# Mutating a nanobody against a DinB family protein

The target was a DinB family protein from an unclassified Chloroflexota bacterium: MVARAGHRLRGAPTAGATMTKAGSTEADDLEQLLRGLQEAHESLVEALKGADQERFAEQDGGDSGKAIIERTSDDVNFYYGRLAARAISLPQPPCVQRADFSSLREAVAALQVAHRRFTNLLHDLTPKDLARQAADPELGSYTMRQILEMATSHYALRAQQLAEVQRGTAPAGS

The starting binder was a 114-residue nanobody: QVQLVESGGGLVQAEGSLRLSCLVSGDSISYNDFGWYRQAPGKQREFVARIFDTGLTGYADSVRGRFTISKDNSKKTLYLQMGSLQPEDTAVYYCRLDPKKDYWGQGTQVTVSS

Modelled complex:
């Protein structure tokens, strides 16, 4: 109750939250996880928008920007989205076709659609939901917290893979 | 013509350790996800551990903290380091190329005696 919790007139300069390691709350944890997920996704999209269209589909050493982003879209649609829906007892997302992009522009759009589909599952998430579990005999067992952490790390690692392929497959003049 | 060949199984005492290997040929260990699965007598095959091409890993609750999946791209080999083994870990262990091509190795037997 606001009155009991110190109706000390929120005009005081100390109204802002002071974040210490011991002072973190479950609400802060959820907000931080969701922000980190969005930031990692946006960073990958920006890296992809900066990619050279000609180099996008080039394979040197068995990988390409195209293949990396196709795998990313598939991971979101067929792994993280399915686990998240199961963890919070939502219907499984429809089975969509595996990604096969014809252009950099299509890849950017499809990645954004996959991310939006995933985050739409999360919009009513509460801090207590972070402890809820998906148990899947093929995908493993994870809490919602773990799913969000893994998805965030996955986006970051995909951005690293994309940067590496662009450096490694650049012929002279790319 | 992807081939997955497991090795390193055997008989080990409870609380012991064992490292399983899976040699991958005919495809890239760097660009695929891989997993370890196991099947105990009379039971369905169950998930043990997964490693994504990114290096991220996941584990079944029953082995988390005791088992470690890893890979060595230069040796084209997937590993499962198993520690604190118990009799209920007794099973045939399989490596699997996941999810694109769904190839399985022939399996290696692990037997944990009490």
């Amino acid at each position: 109750m606001v009155a009991r919790a110190g109706h000390r007139l929120r005009g005081a300069p100390t109204a802002g939250a002071t974040m210490t390691k011991a002072g973190s709350t479950e609400a802060d944890d959820l907000e931080q996880l969701l922000r980190g997920l969005q930031e990692a996704h946006e960073s990958l999209v920006e890296a992809l928008k900066g990619a050279d269209q000609e180099r996008f589909a080039e394979q040197d050493g068995g990988d390409s920007g195209k293949a990396i982003i196709e795998r990313t879209s598939d991971d979101v649609n067929f792994y993280y989205g399915r686990l998240a829906a199961r963890a919070i007892s939502l219907p499984q997302p429809p089975c969509v076709q595996r990604a096969d992009f014809s252009s950099l522009r299509e890849a950017v759009a499809a990645l954004q659609v996959a991310h939006r589909r995933f985050t739409n599952l999360l919009h009513d998430l509460t801090p207590k939901d972070l402890a809820r579990q998906a148990a899947d005999p093929e995908l493993g067992s994870y809490t919602m917290r773990q799913i969000l952490e893994m998805a965030t790390s996955h986006y970051a690692l995909r951005a690293q893979q994309l940067a590496e392929v662009q450096r490694g497959t650049a012929p002279a003049g790319s | 013509q992807v081939q997955l060949v497991e090795s390193g199984g055997g008989l080990v005492q409870a609380e012991g350790s064992l490292r399983l290997s899976c040699l991958v040929s005919g495809d890239s260990i760097s660009y695929n996800d891989f997993g370890w699965y196991r099947q105990a007598p009379g039971k369905q095959r169950e998930f043990v551990a997964r490693i994504f091409d990114t290096g991220l890993t996941g584990y079944a609750d029953s082995v988390r903290g005791r088992f470690t999946i890893s890979k060595d791209n230069s040796k084209k080999t997937l590993y499962l380091q198993m520690g604190s083994l118990q009799p209920e870990d007794t099973a045939v262990y399989y490596c699997r190329l996941d999810p694109k091509k769904d190839y399985w190795g022939q399996g290696t037997q692990v037997t944990v005696s009490s």

The site comprised target helices carrying Arg71, Tyr79 and the stretch from Met150 to Arg158, along with a loop and strand segment from Glu138 to Tyr142. Residues are numbered sequentially along each chain, not by an antibody scheme. Every mutated residue is the nanobody's, and the partners it touches are the target's.

All structures and rankings here were computed, with no measured affinities behind them. Each design was compared with the parent sequence, meaning the best one up to that point.

## Design 1: p.Asp53Phe + p.Leu56Phe + p.Pro99Ser

In CDR2, Asp53 formed salt bridges with the target's Arg71 and Arg158, while Leu56 lay against Ser153, His154 and Leu157. Pro99 in CDR3 had no lasting contact.

The design ranked higher and became the parent sequence. The nanobody shifted, placing Phe53 against His154, Leu157 and Arg158, and Phe56 against Glu149 and Met150. Ser99 only grazed Arg71. The binder's Asp33 now paired with Arg71, and its Tyr31 hydrogen-bonded to Arg158 and Glu164. Aromatic rings may suit this helix face, though the comparison could not apportion credit among the mutations.

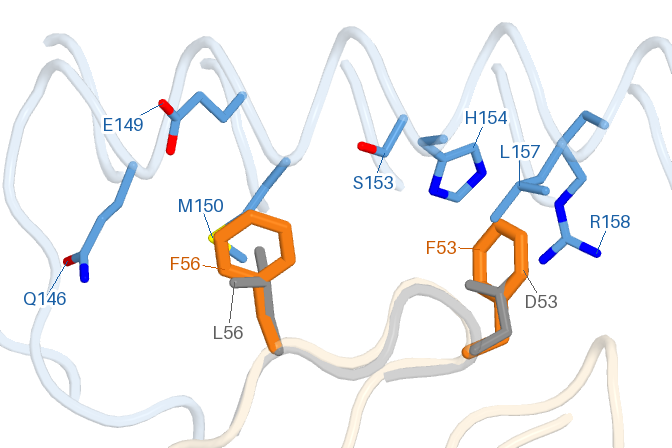
Close-up of p.Leu56Phe + p.Asp53Phe near Met150, His154 and Arg158, with the old binder laid onto the new pose, old side chains gray, new ones orange and target residues blue. Each close-up shows one of several predicted models, with close polar atoms joined by dashes; the description keeps to bonds found in a majority of the models.

## Design 2: p.Ser30Arg

Ser30 in CDR1 had no stable partner on the target.

With arginine there, the design ranked higher, and the mutation was carried forward. Arg30 merely brushed Gln160, Glu164 and Ala172. Attraction to the acidic Glu164 may have helped, but such faint contacts explain little.

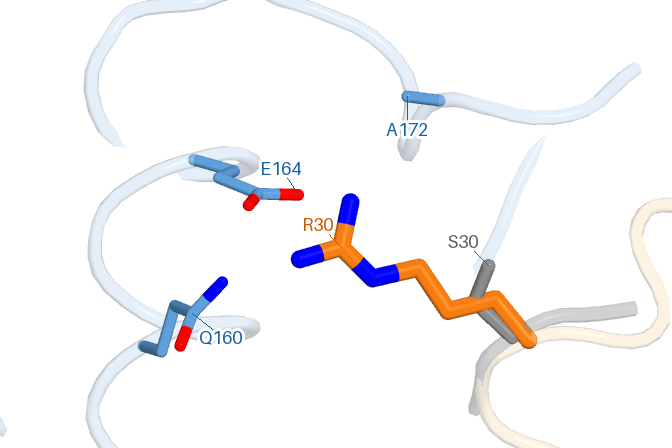
The p.Ser30Arg mutation with target Gln160, Glu164 and Ala172.

## Design 3: p.Arg30Glu + p.Tyr31Lys + p.Gly58Pro

Arg30 lay loosely beside Glu164. Its neighbor Tyr31 hydrogen-bonded to Gln160 and Glu164, packed against Gln161 and Glu164, and bonded to Arg158 through its backbone. In CDR2, the backbone of Gly58 bonded to Tyr142.

This combination ranked far lower. In a shifted pose, Glu30 had no steady partner, and Lys31 traded Gln160 and Glu164 for a salt bridge with Asp63. Pro58, which lacks a backbone NH, rested on Tyr142 without the hydrogen bond. Any of these changes could have contributed.

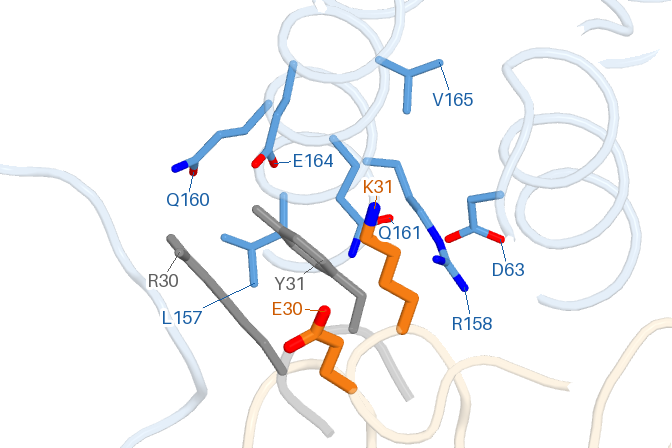
The p.Tyr31Lys + p.Arg30Glu mutations with target Asp63, Arg158, Gln161 and Glu164.

## Design 4: p.Tyr31Val

This time Tyr31, with its hydrogen bonds to the target's Gln160 and Glu164, was changed alone.

The result ranked far lower than the parent sequence. Val31 kept the backbone bond to Arg158 and still touched Gln161, but lost Gln160 and Glu164. A short nonpolar side chain probably could not replace the reach and hydroxyl of tyrosine.

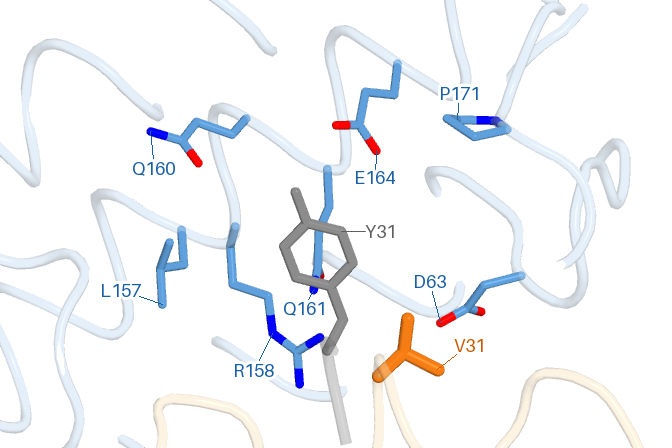
The p.Tyr31Val mutation with target Arg158, Gln160, Gln161 and Glu164.

## Design 5: p.Phe53Ile

The ring of Phe53 rested on the target's His154, Leu157 and Arg158.

Isoleucine ranked lower. It touched the same residues, so the partners alone do not account for the drop, although the binder's Phe56 also lost Glu149. A flat ring may cover this surface better than a branched chain does.

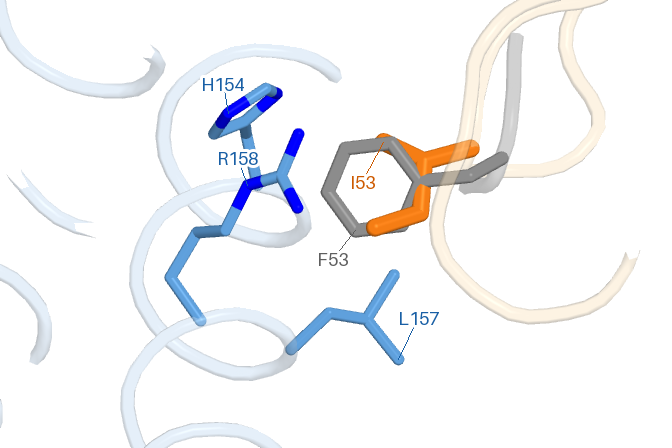
The p.Phe53Ile mutation with target His154, Leu157 and Arg158.

## Design 6: p.Tyr31Arg

In the parent sequence, Tyr31 offered both a ring and a hydroxyl to the target's polar patch of Gln160, Gln161 and Glu164.

The substitution ranked lower, even though Arg31 formed salt bridges with Asp60, Asp63 and Glu164 and kept the backbone bond to Arg158. The bond to Gln160 was gone. Exposed charge pairs compete with water, and a flexible arginine may gain less from them than a rigid tyrosine gains from its fit.

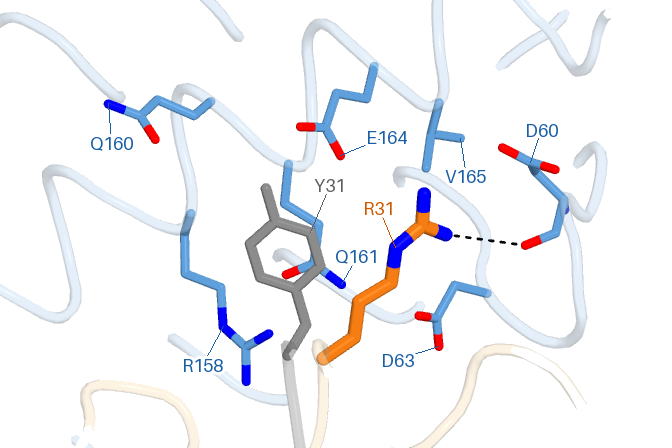
The p.Tyr31Arg mutation with target Asp60, Asp63 and Glu164.

## Design 7: p.Asp33Gly

Asp33 in CDR1 had mixed surroundings: a salt bridge with the target's Arg71, and the like charge of Asp75 nearby.

Removing its side chain left the design ranking far lower. Gly33 made no steady contact, and a new hydrogen bond from the binder's Asn32 to Arg71 did not compensate. The salt bridge apparently outweighed any repulsion, though glycine may also have loosened the loop.

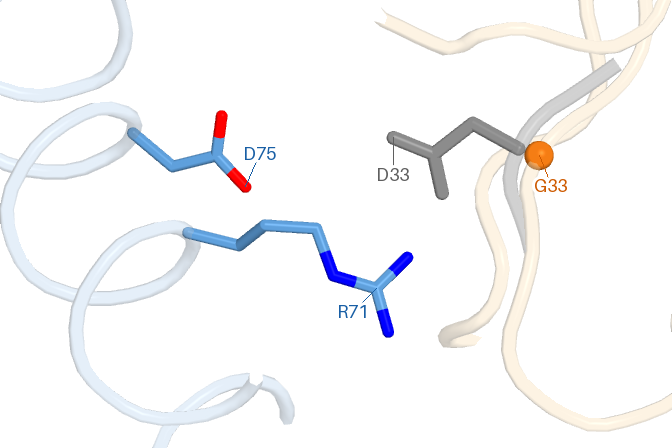
The p.Asp33Gly mutation with target Arg71 and Asp75.

## Design 8: p.Tyr31Trp + p.Phe53Val + p.Gly58Leu

Tyr31 bonded to the target's Gln160 and Glu164, Phe53 covered His154, Leu157 and Arg158, and Gly58 made its backbone bond to Tyr142.

Together the replacements ranked far lower. Trp31 packed broadly from Leu157 to Glu164 but made no side-chain hydrogen bonds, Val53 reached only Leu157, and Leu58 leaned on His7 and Tyr142 without the backbone bond. The pose moved and the binder's Asp33 lost Arg71, so no single cause could be identified.

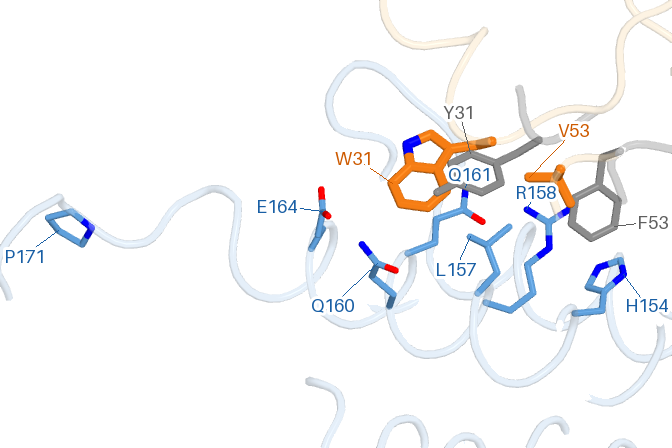
The p.Tyr31Trp + p.Phe53Val mutations with target His154, Leu157, Arg158 and Glu164.

## Design 9: p.Tyr59His

Tyr59 in CDR2 made only glancing contact with the target's Gly140 and Ser141.

The ranking was essentially unchanged, and the parent sequence stayed. His59 just grazed Gly140, suggesting that neither ring contributed much at this edge.

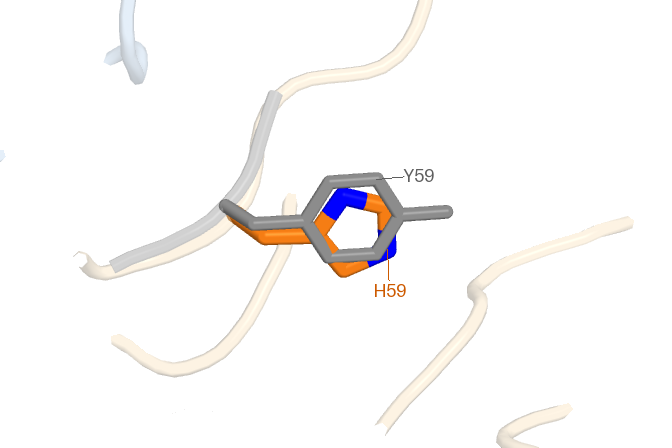
The p.Tyr59His mutation, with no target residue close enough to draw.

## Design 10: p.Phe53Asp

This mutation exchanged Phe53, packed against the target's His154, Leu157 and Arg158, for the original aspartate.

The reversion ranked lower. Asp53 regained its salt bridges with Arg71 and Arg158 and touched Leu157, but left His154, while the binder's Tyr31 lost its backbone bond to Arg158. This isolated a benefit of Phe53 in the parent sequence: ring packing seemed to be worth more here than charge pairing.

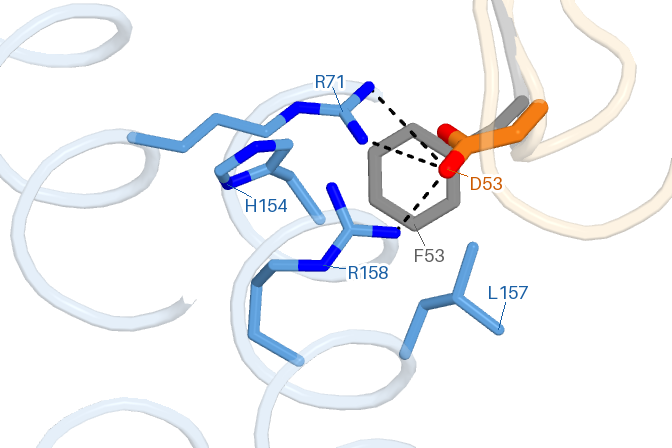
The p.Phe53Asp mutation with target Arg71, His154, Leu157 and Arg158.

## Design 11: p.Phe52Trp

Phe52 in CDR2 sat against the target's Tyr142 and Met150.

Tryptophan ranked higher, giving a new parent sequence. Trp52 kept both partners, extended to Tyr79, Tyr80 and Leu139, and hydrogen-bonded to Tyr142. The larger indole probably filled this aromatic, hydrophobic pocket more completely, while its NH supplied a donor that phenylalanine lacks.

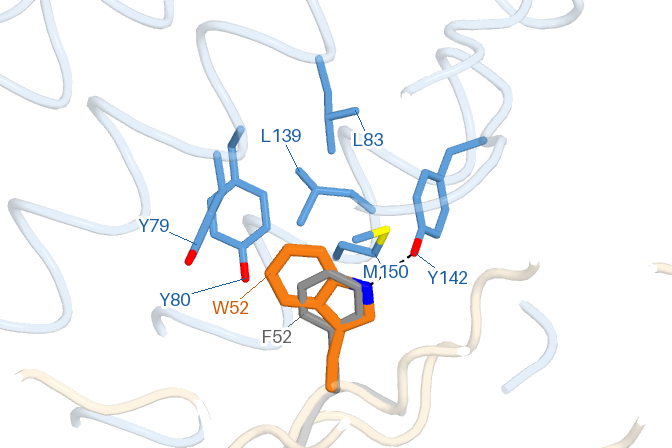
The p.Phe52Trp mutation with target Tyr79, Tyr80, Leu139, Tyr142 and Met150.

## Design 12: p.Phe53Ser + p.Thr54Phe + p.Thr57Ile

Within CDR2, Phe53 and Thr54 shared the target's His154 and Leu157, with Phe53 also on Arg158 and Thr54 on Ser153. Thr57 lightly touched Tyr142.

The trio ranked lower. Phe54 packed against Tyr80, Met150, Ser153 and His154, but Ser53 scarcely reached Leu157, and Ile57 remained marginal. Losing the ring at 53 is a plausible cause, given the single mutations there, but the effect of Phe54 itself stayed unknown.

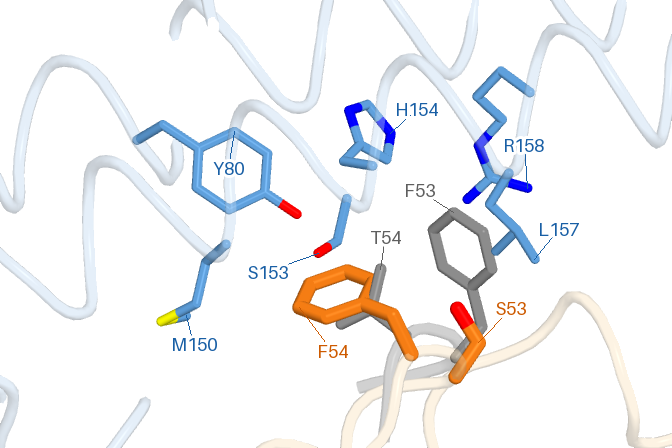
The p.Thr54Phe + p.Phe53Ser mutations with target Tyr80, Met150, His154 and Leu157.

## Design 13: p.Asp98Glu

Asp98 in CDR3 hydrogen-bonded to the target's Tyr79 and, through its backbone, to Arg71.

The longer acid ranked about level and was not kept. Glu98 lost both bonds and only skimmed Arg71, which suggests those bonds added little.

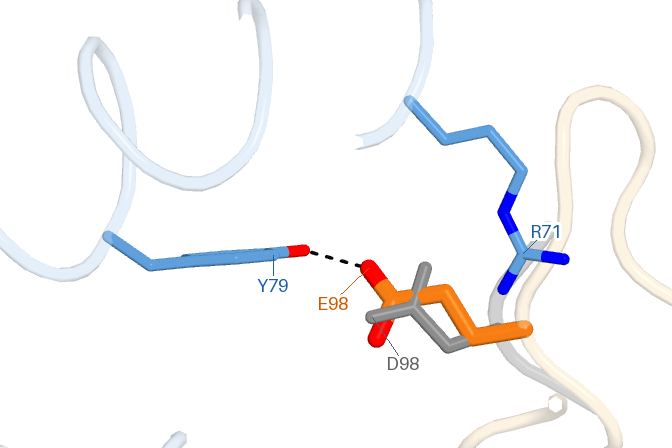
The p.Asp98Glu mutation with target Arg71 and Tyr79.

## Design 14: p.Tyr31Asn + p.Phe56Leu + p.Tyr59Ile

Tyr31 now bonded to the target's Arg158 and Glu164 and lay against Gln161. Phe56 covered Glu149 and Met150, and Tyr59 skirted Gly140 and Ser141.

This design ranked lower. Asn31 retained Arg158 and Gln161 but lost Glu164, Leu56 settled against Tyr142, Gln146 and Met150, and Ile59 stayed peripheral. The loss at 31 echoed the valine result, although the other mutations may have shared the cost.

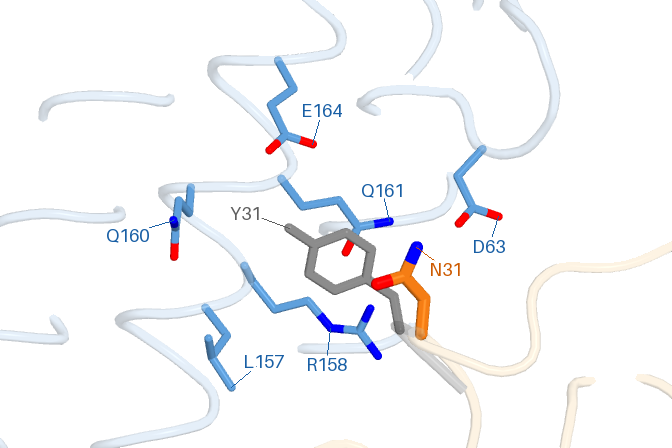
The p.Tyr31Asn mutation with target Arg158, Gln161 and Glu164.

## Design 15: p.Ser28Thr + p.Ile29Leu + p.Arg30Lys

Ser28 and Ile29 in CDR1 had no persistent target contacts. In the current parent sequence, Arg30 formed a salt bridge with Glu164.

The ranking hardly moved, so the mutations were dropped. Thr28 and Leu29 found no partners either, and Lys30 preserved the bridge, suggesting that either positive side chain could serve.

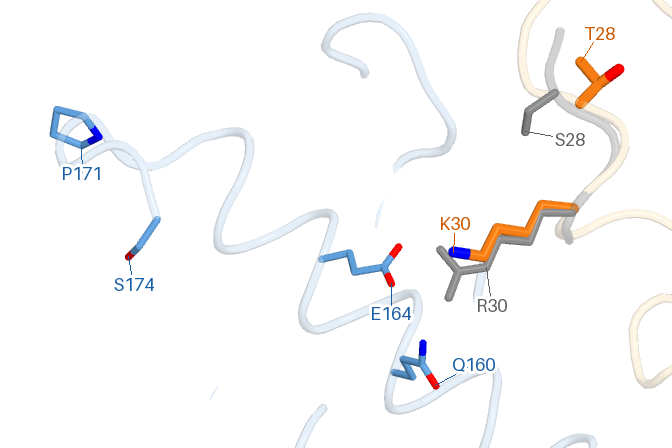
The p.Arg30Lys + p.Ser28Thr mutations with target Gln160 and Glu164.

## Design 16: p.Ser99Trp

Ser99 in CDR3 was only just in contact with the target's Arg71.

Tryptophan ranked about the same and was not adopted. Trp99 packed against Asp63, Arg71 and Arg158, hydrogen-bonded to Asp63 and made a backbone bond to Arg71. The contacts do not explain the tie; perhaps shielding these charges from water offset the gain.

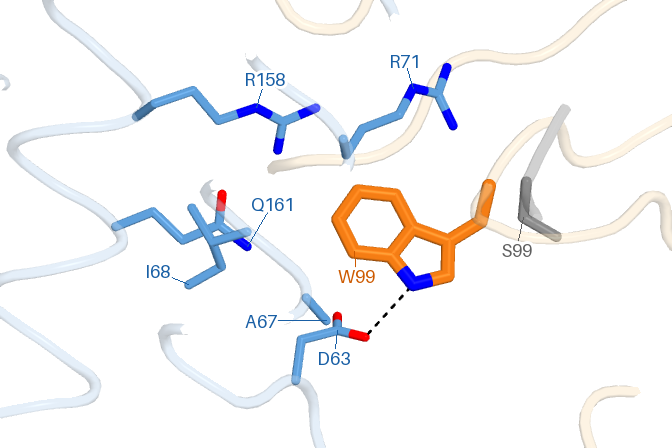
The p.Ser99Trp mutation with target Asp63, Arg71 and Arg158.

## Design 17: p.Trp52Met

Trp52 occupied the target pocket formed by Tyr79, Tyr80, Leu139, Tyr142 and Met150, with a hydrogen bond to Tyr142.

With methionine, the design ranked far lower. Met52 kept Tyr79, Tyr80 and Met150 but lost Leu139 and Tyr142, and the binder's Phe47 and Arg50 also came away from Leu139. Hydrophobicity alone was apparently not enough: a broad ring seemed necessary to span the helices and the strand.

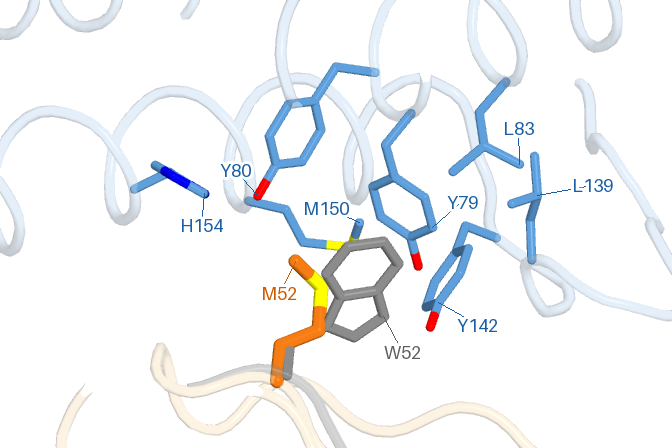
The p.Trp52Met mutation with target Tyr79, Tyr80, Leu139, Tyr142 and Met150.

## The final sequence

The best overall was design 11, carrying p.Ser30Arg + p.Phe52Trp + p.Asp53Phe + p.Leu56Phe + p.Pro99Ser. It ranked far higher than the starting nanobody, and its interface was predicted with confidence.

Its sequence was: QVQLVESGGGLVQAEGSLRLSCLVSGDSIRYNDFGWYRQAPGKQREFVARIWFTGFTGYADSVRGRFTISKDNSKKTLYLQMGSLQPEDTAVYYCRLDSKKDYWGQGTQVTVSS

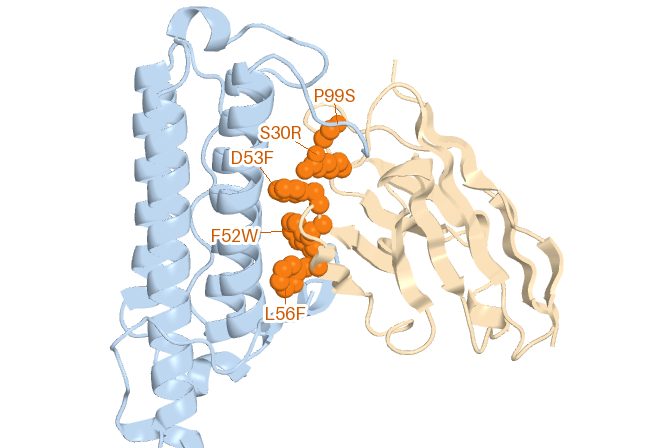
The whole final complex, with the target pale blue, the binder pale orange and side chains that differ from the start as orange spheres.

## What this target wants from a binder

The predictions favored an aromatic CDR2. Binder position 52 did best with tryptophan, spanning the target's Tyr79, Tyr80, Leu139, Tyr142 and Met150, and position 53 with phenylalanine on His154, Leu157 and Arg158. Thr54 and Phe56 extended that packing, the backbone of Gly58 bonded to Tyr142, and framework Phe47 covered Pro137 to Gly140, though none of these was tested alone.

In CDR1, the models preferred specific polar pairings: Asp33 with the target's Arg71, Tyr31 reaching Glu164, and arginine or probably lysine at 30 near that same glutamate. Binder positions 28, 29, 59, 98 and 99 tolerated the changes tried in the later designs without improving the ranking.

The predictions argued against losing the rings at 52 and 53, replacing Tyr31, or stripping the acid from 33. They also cautioned against adding contacts for their own sake, since new salt bridges at 31 or 53 came with lower rankings, and a bulky ring at 99 brought no gain.